The target was the CRISPR-associated endoribonuclease Cas2 from Vineibacter terrae.

Target sequence: MTAVRTRYLVCYDVSDPSIRRMARRLTRLRNALKEDCLPVQYSVFLGDFTLAGCRGALTRIARIIDPSRDDVRLYPLPVNLQVHVIGRPILPDGIYTPIRHWTEPEGNAPR

Starting minibinder sequence: DDDDELYSLEVTIKDGKAKAVVKDEDGKPVIIIETDVPEEPTTPEKKKAMKDLKKLKSIGKVSRKEIIDLIIVFIILVAILSQN

Folding the sequences together gives this model.
Amino acid sequence: MTAVRTRYLVCYDVSDPSIRRMARRLTRLRNALKEDCLPVQYSVFLGDFTLAGCRGALTRIARIIDPSRDDVRLYPLPVNLQVHVIGRPILPDGIYTPIRHWTEPEGNAPR
Amino acid sequence: DDDDELYSLEVTIKDGKAKAVVKDEDGKPVIIIETDVPEEPTTPEKKKAMKDLKKLKSIGKVSRKEIIDLIIVFIILVAILSQN
């Protein structure tokens, strides 16, 4: 049986009095998330994970964040969530990719 | 780069469904999001999420950045409501 995949909204807030430390953690966090997630907005990513993939993502995030300063949350999306984009797109380019994941069979790009 | 267009958000919660409709300045829908939600949330967290979701009922005349933030809030709230 193929492992079940669930879409997650990954939201984070990185805070540090040192601009350099904050920028370094933000860069590391974004790079870790880009491996399996698509950007939605500043500090928000969309991931499509199996349970094992989610645990792996959480492990990578935990090694990067400062738990005394940072807030990271993963929200599993409802199974029946439907997103229809009509007219001119208002969302960042990354959101089109998540929409393709939500509404179409797996593929490189929508047709 | 300047976001000079305004948007509105209408959220309807009815018959076990939550529906968010984002409209442009002309009142034309540009995004419609719909999902199942429990009719009676059972935990304090879900009850708070439902209360917050109802606060989104009608929000008008916001910037592109603000409407994207509201869409994210809507998605987070319905995700909380859908947790087991």

All structures and outcomes here were computed predictions, untested by experiment.

The first mutant carried T35R, in the binder's third strand, where the threonine had rested against target P78 and L81. All told, it was predicted to bind more weakly, and the starting design remained the template. The mutant could not be placed reliably on the target, so its contacts were unknown. A long, charged side chain probably suited this nonpolar spot less well than compact threonine.

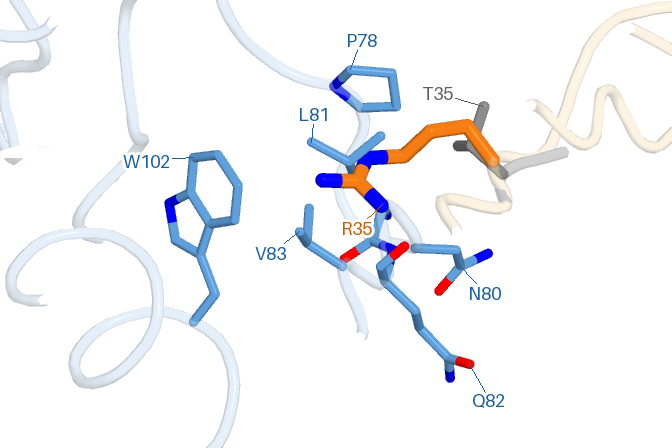
T35R laid onto the template's pose, with the old side chain in gray, the new one in orange and target residues, including P78, N80 and L81, in blue. In every panel, a dashed line is a polar contact in that particular model; the text goes by what most predictions agree on, which may be fewer bonds.

D69N and A79S were made together in the binder's second helix. D69 had hydrogen-bonded to target Q41, while A79 had only grazed target Y75 through P78. Under this pair, predicted affinity moved upward, and both mutations entered the template. N69 kept the bond to Q41, and the S79 hydroxyl bonded to the backbone of target P76. Binder I32, R64 and I75 also gained packing against target H84, I90 and L77, respectively. The added hydrogen bond was a plausible cause, but this mutant could not separate the two mutations.

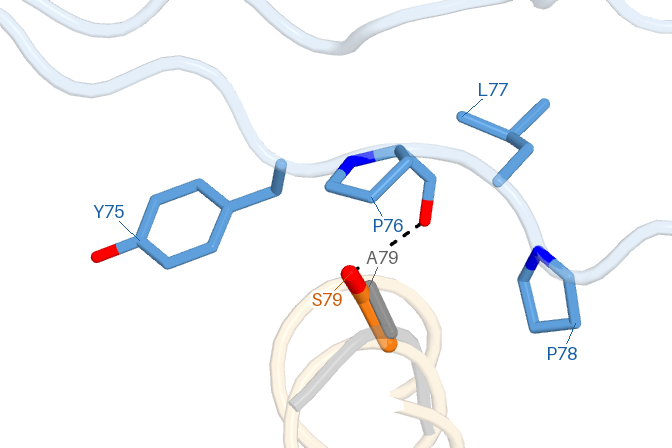
A79S beside target Y75, P76, L77 and P78.

I33V and I80V shortened two binder isoleucines: I33 in the third strand had touched target L81 and V83, and I80 in the second helix had touched target Y75. Against the template, this mutant lost on predicted affinity. V33 kept both partners, whereas V80 hardly reached the tyrosine. Reduced hydrophobic contact was the likely cost, though either mutation could have been responsible.

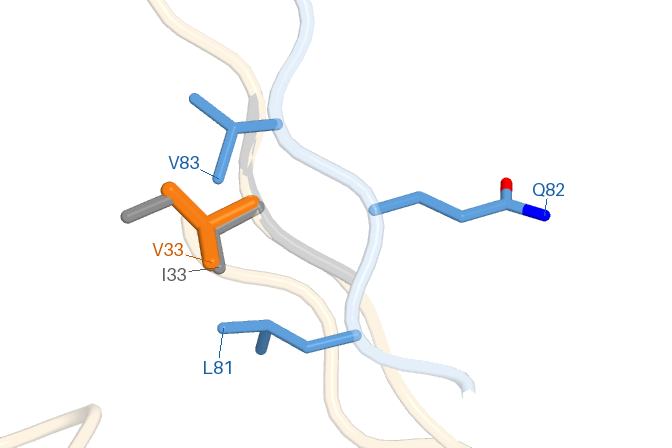
I33V beside target L81, Q82 and V83.

N69K replaced the binder asparagine that had hydrogen-bonded to target Q41. The call on predicted binding was no difference, and the template kept N69. The lysine lay against Q41 without the bond, and binder Y7 and R64 lost their packing with target I90. This suggested that the hydrogen bond at position 69 was dispensable.

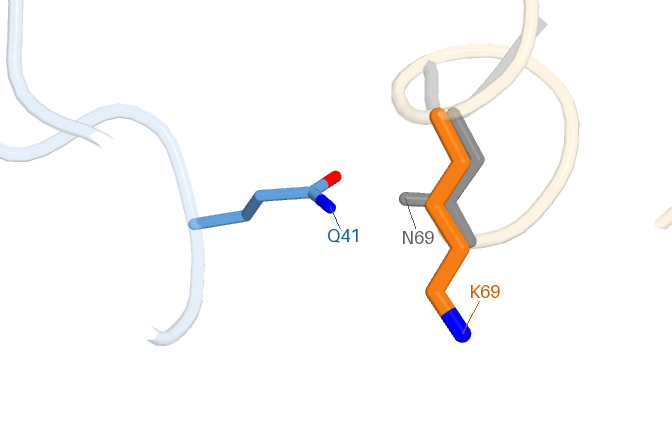
N69K beside target Q41.

I31Y and S79L changed the binder's third strand and second helix at once. I31 had sat against target I90 and L91, and S79 had bonded to the backbone of target P76. The predicted outcome for engagement of the target was a large loss, and neither mutation was kept. No dependable binding arrangement emerged. Both side chains were bulkier, and leucine lacked a hydroxyl, so crowding or the missing bond might have been to blame.

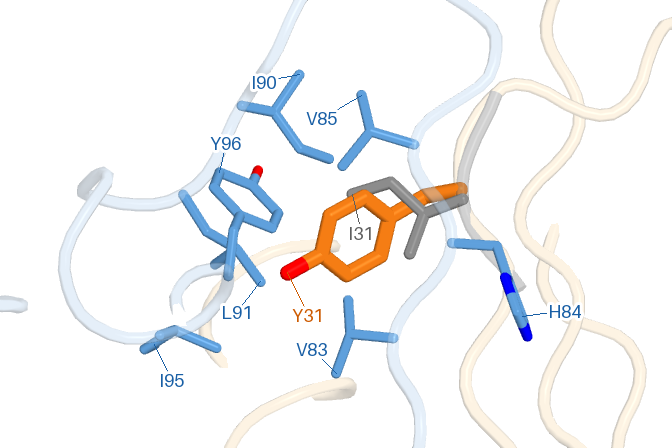
I31Y laid onto the template's pose, among target residues including V85, I90, L91 and Y96.

V22K put a charge into the binder's second strand, where valine had made only glancing contact with target I90. All told, the mutant was predicted to bind far more weakly, and its position on the target was uncertain. So slight a contact did not explain the loss. The valine may instead have supported the binder's own fold.

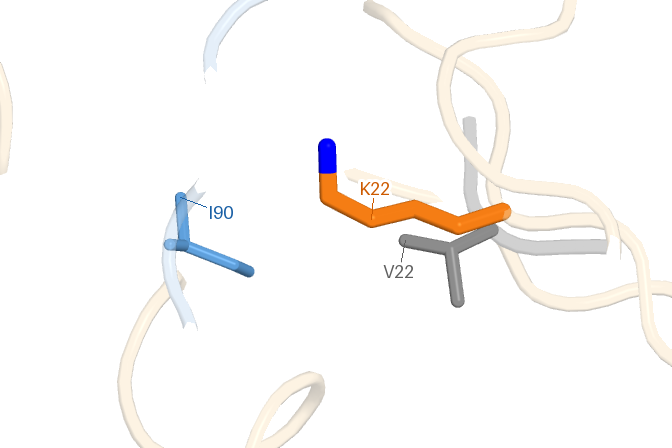
V22K near target I90.

I75L altered a residue of the binder's second helix that had touched target L9 and L77. Under I75L, modelled affinity rose, and the mutant became the template. Leucine kept both contacts and also reached target L81. Moving the side chain's branch farther from the backbone probably fitted this cluster of leucines better, and leucine's greater preference for helices may have helped.

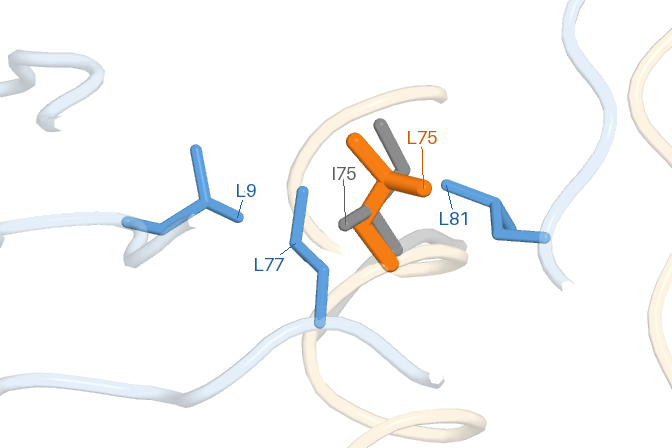
I75L among target L9, L77 and L81.

V73K, in the same helix, replaced a valine that had no consistent contact with the target. Against the template, this mutant won on predicted affinity and was carried forward. The lysine found no steady partner either, although binder I31 renewed its packing against target L91. Direct contacts did not explain the gain; lysine may simply have suited this part of the helix better than a β-branched, hydrophobic residue.

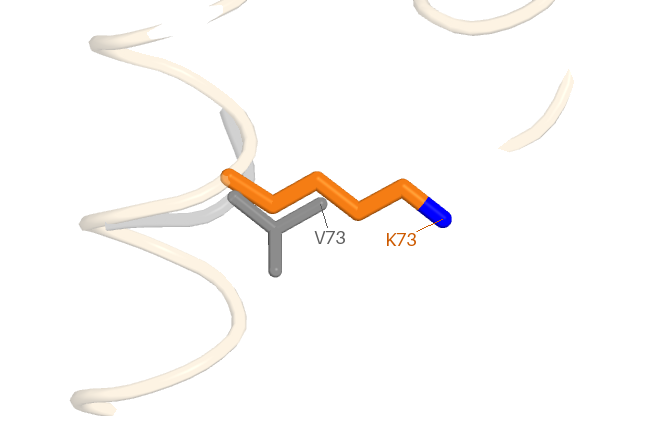
V73K, with no target residue close enough to be drawn.

D2P and P29I both fell in binder loops, where D2 had brushed target R88 and P29 had brushed target I86. The computed call on binding was no difference, so the template stood. P2 stayed marginal, while I29 settled against I86. Binder Y7 lost contact with target I90, and binder R64 came near the like charge of target R88. These changes may have cancelled out, or each may have mattered little.

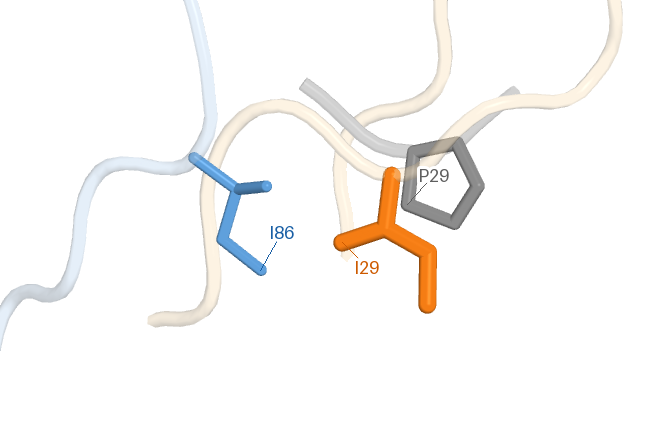
P29I beside target I86.

T35Y placed an aromatic ring in the binder's third strand, where the template's threonine touched target L81. The outcome for predicted binding was a large loss. Tyrosine reached target P78, N80 and L81, but neighbouring binder D36 lost its hydrogen bond to N80. As with arginine, a large side chain seemed to fit poorly at this end of the strand, even though it touched more of the target.

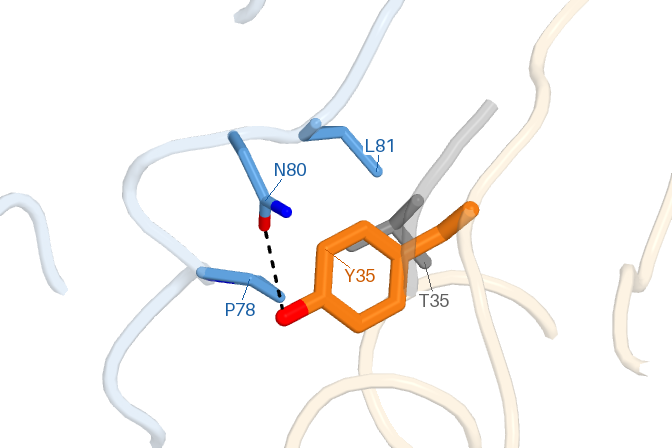
T35Y beside target P78, N80 and L81.

T35G removed the side chain of that same threonine, which had leaned on target L81. All told, this mutant was expected to bind more weakly. Glycine scarcely met L81, and a new contact between binder I31 and target Y96 did not compensate. Taken together, the mutants at position 35 suggested a need for a small, strand-favoring side chain that could still reach L81.

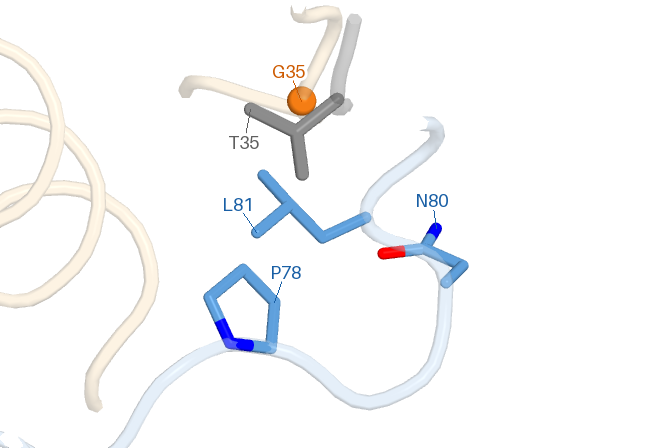
T35G beside target P78, N80 and L81.

L75Y replaced the binder leucine lodged against target L9 and L81. Under L75Y, predicted affinity fell sharply, and the template kept leucine. The complex could not be modelled with confidence. A site that had accommodated isoleucine and preferred leucine probably lacked room for a rigid ring with a polar tip.

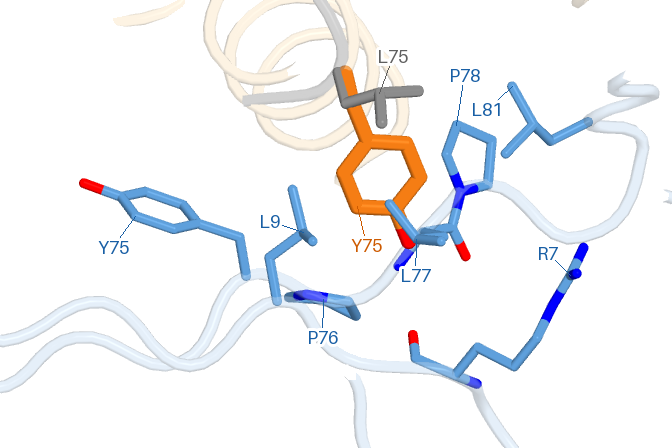
Binder L75Y laid onto the template's pose, near target residues including L9, L77 and L81.

I68L changed the branching of a residue in the binder's second helix that had touched target Q41 and L91. Against the template, the mutant lost on modelled affinity. Leucine had the same partners, so the contacts offered no explanation. Finer details of shape may have mattered, since the same swap had helped at binder position 75.

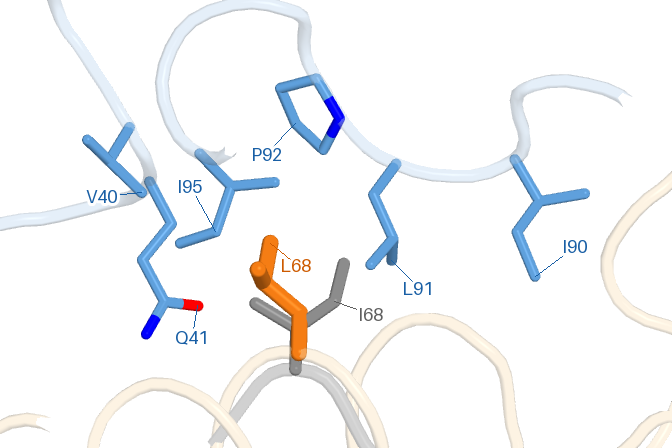
I68L among target residues including V40, Q41, I90 and L91.

S79Y replaced the binder serine that had lain against target Y75 and bonded to the backbone of target P76. The call on predicted binding was far worse. The new ring touched both residues but made no such bond, and binder S82 lost contact with target P78. Its bulk probably held the helix away from the target, which would also fit the earlier mutant containing S79L.

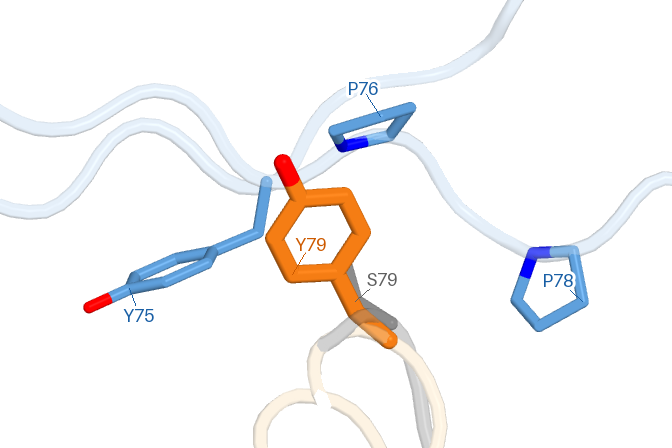
S79Y beside target Y75, P76 and P78.

E34D shortened a residue in the binder's third strand whose backbone had hydrogen-bonded to that of target Q82. The modelled outcome for engagement of the target was a loss. The backbone bond persisted, leaving no change in contacts to account for the result. Aspartate's generally poor fit in β-strands was one possible reason.

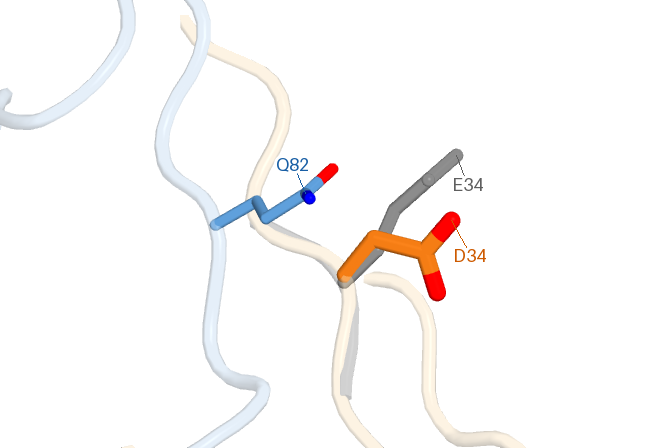
E34D beside target Q82.

R64W, in the binder's second helix, replaced an arginine that only skimmed target I90 in this template. All told, the mutant was predicted to bind more weakly. Tryptophan made fuller contact with I90, but binder Y7 lost its own contact there. The ring may have displaced an existing interaction while also removing a useful surface charge.

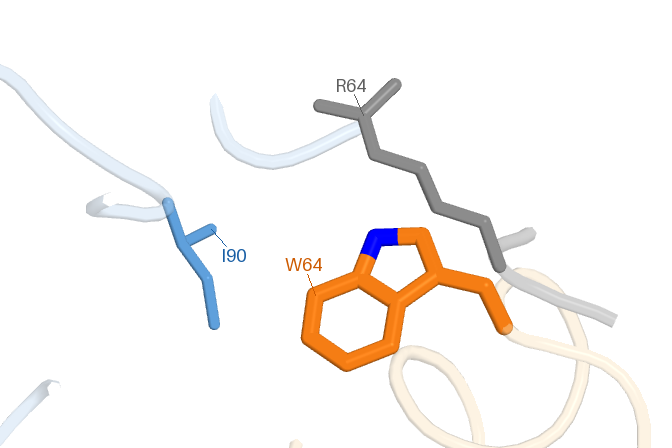
R64W beside target I90.

S79A restored the binder's original alanine, removing the hydroxyl from a serine that had touched target Y75 and bonded to the backbone of target P76. Under S79A, computed affinity moved downward, so serine stayed. Alanine sat against target Y75 and L77, but its side chain could not form the bond. This single reversal supported the idea that A79S had contributed to the earlier gain alongside D69N.

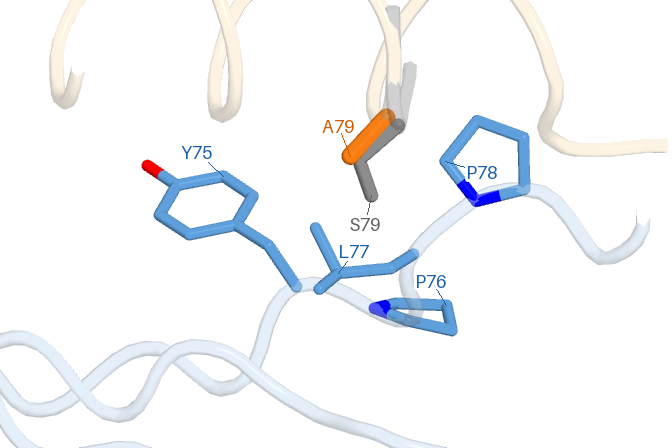
S79A beside target Y75, P76, L77 and P78.

T35G and S79A were then combined, changing the binder threonine next to target L81 and the binder serine next to target Y75 and P76. Against the template, the double mutant lost heavily on predicted affinity, more than either single mutant had. Both new residues made only faint contact. Binder I31 and V78 also came away from target L91 and P78, respectively, although binder I68 gained contact with target I90. Weakening the strand and the helix together probably left neither able to steady the other.

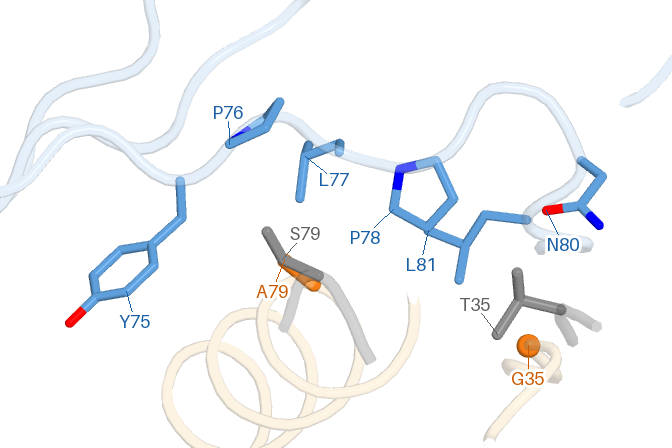
S79A and T35G with target Y75, P76, L77, P78, N80 and L81.

I76L changed a residue in the binder's second helix that had rested on target Y75. The call on expected binding was worse, and the mutation was not kept. Leucine touched target L9 and C11 as well as Y75. Binder I32 gained packing with target H84, and binder E45 formed a salt bridge with target R73 and a hydrogen bond with target Y75. However, binder L75 lost target L9, and binder S79 lost its bond to target P76. Those interactions apparently mattered more than the ones gained.

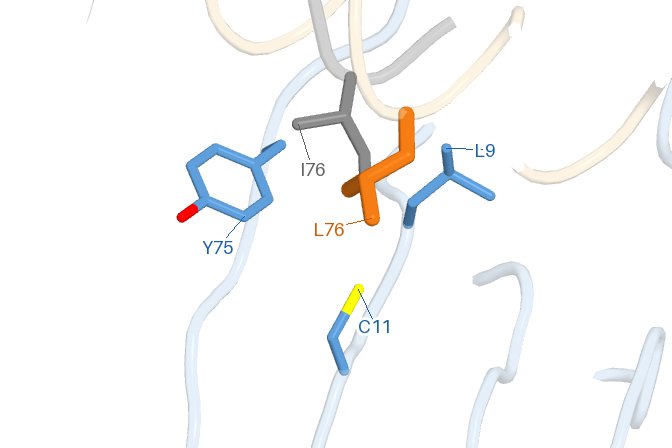
I76L beside target L9, C11 and Y75.

The best design overall was the template established by V73K, which carried D69N, V73K, I75L and A79S. It was predicted to bind far better than the starting design, and its interface was modelled with confidence.

Final sequence: DDDDELYSLEVTIKDGKAKAVVKDEDGKPVIIIETDVPEEPTTPEKKKAMKDLKKLKSIGKVSRKEIINLIIKFLILVSILSQN

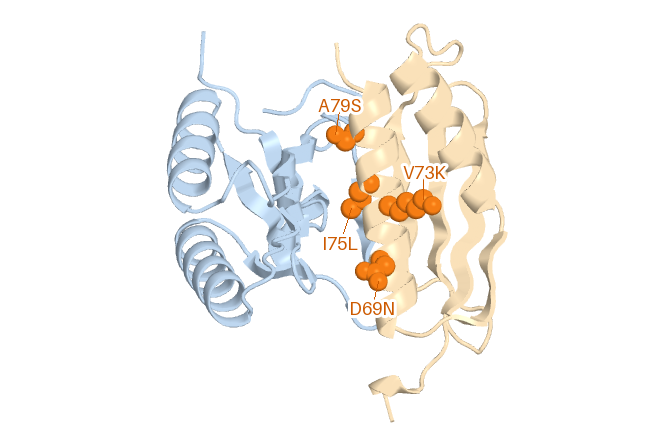
The whole final complex, with the target in pale blue, the binder in pale orange and the side chains that differ from the start as orange spheres.

The predictions favored a binder that met this target with both a strand and a largely hydrophobic helix face. Along the strand, binder V30, I32 and E34 paired backbone to backbone with target I86, H84 and Q82, and binder D36 hydrogen-bonded to target N80. Nonpolar side chains reinforced the pairing, with binder I31 on target I90 and L91, and binder I33 on target V83. Binder position 35 did best with compact threonine against target L81, and position 34 with glutamate over aspartate.

On the helix, the predictions favored aliphatic side chains of particular shapes: isoleucine at 68 against target Q41 and L91, leucine at 75 against target L9 and L81, and isoleucine at 76 against target Y75. Binder I71, I72, V78, I80 and S82 filled out that face. Binder position 79 favored serine, small and able to bond to the backbone of target P76. Lysine was preferred to valine at binder position 73, away from the contact surface, while position 69 tolerated asparagine or lysine.

The predictions argued against bulky residues at binder positions 35 and 79, aromatic rings at 64 and 75, and lysine at 22. They also disfavored trimming 35 or 79, especially both, and shortening 33 and 80 together. Added contacts did not improve predicted binding when they came at the expense of the hydrogen bonds to target P76 or N80.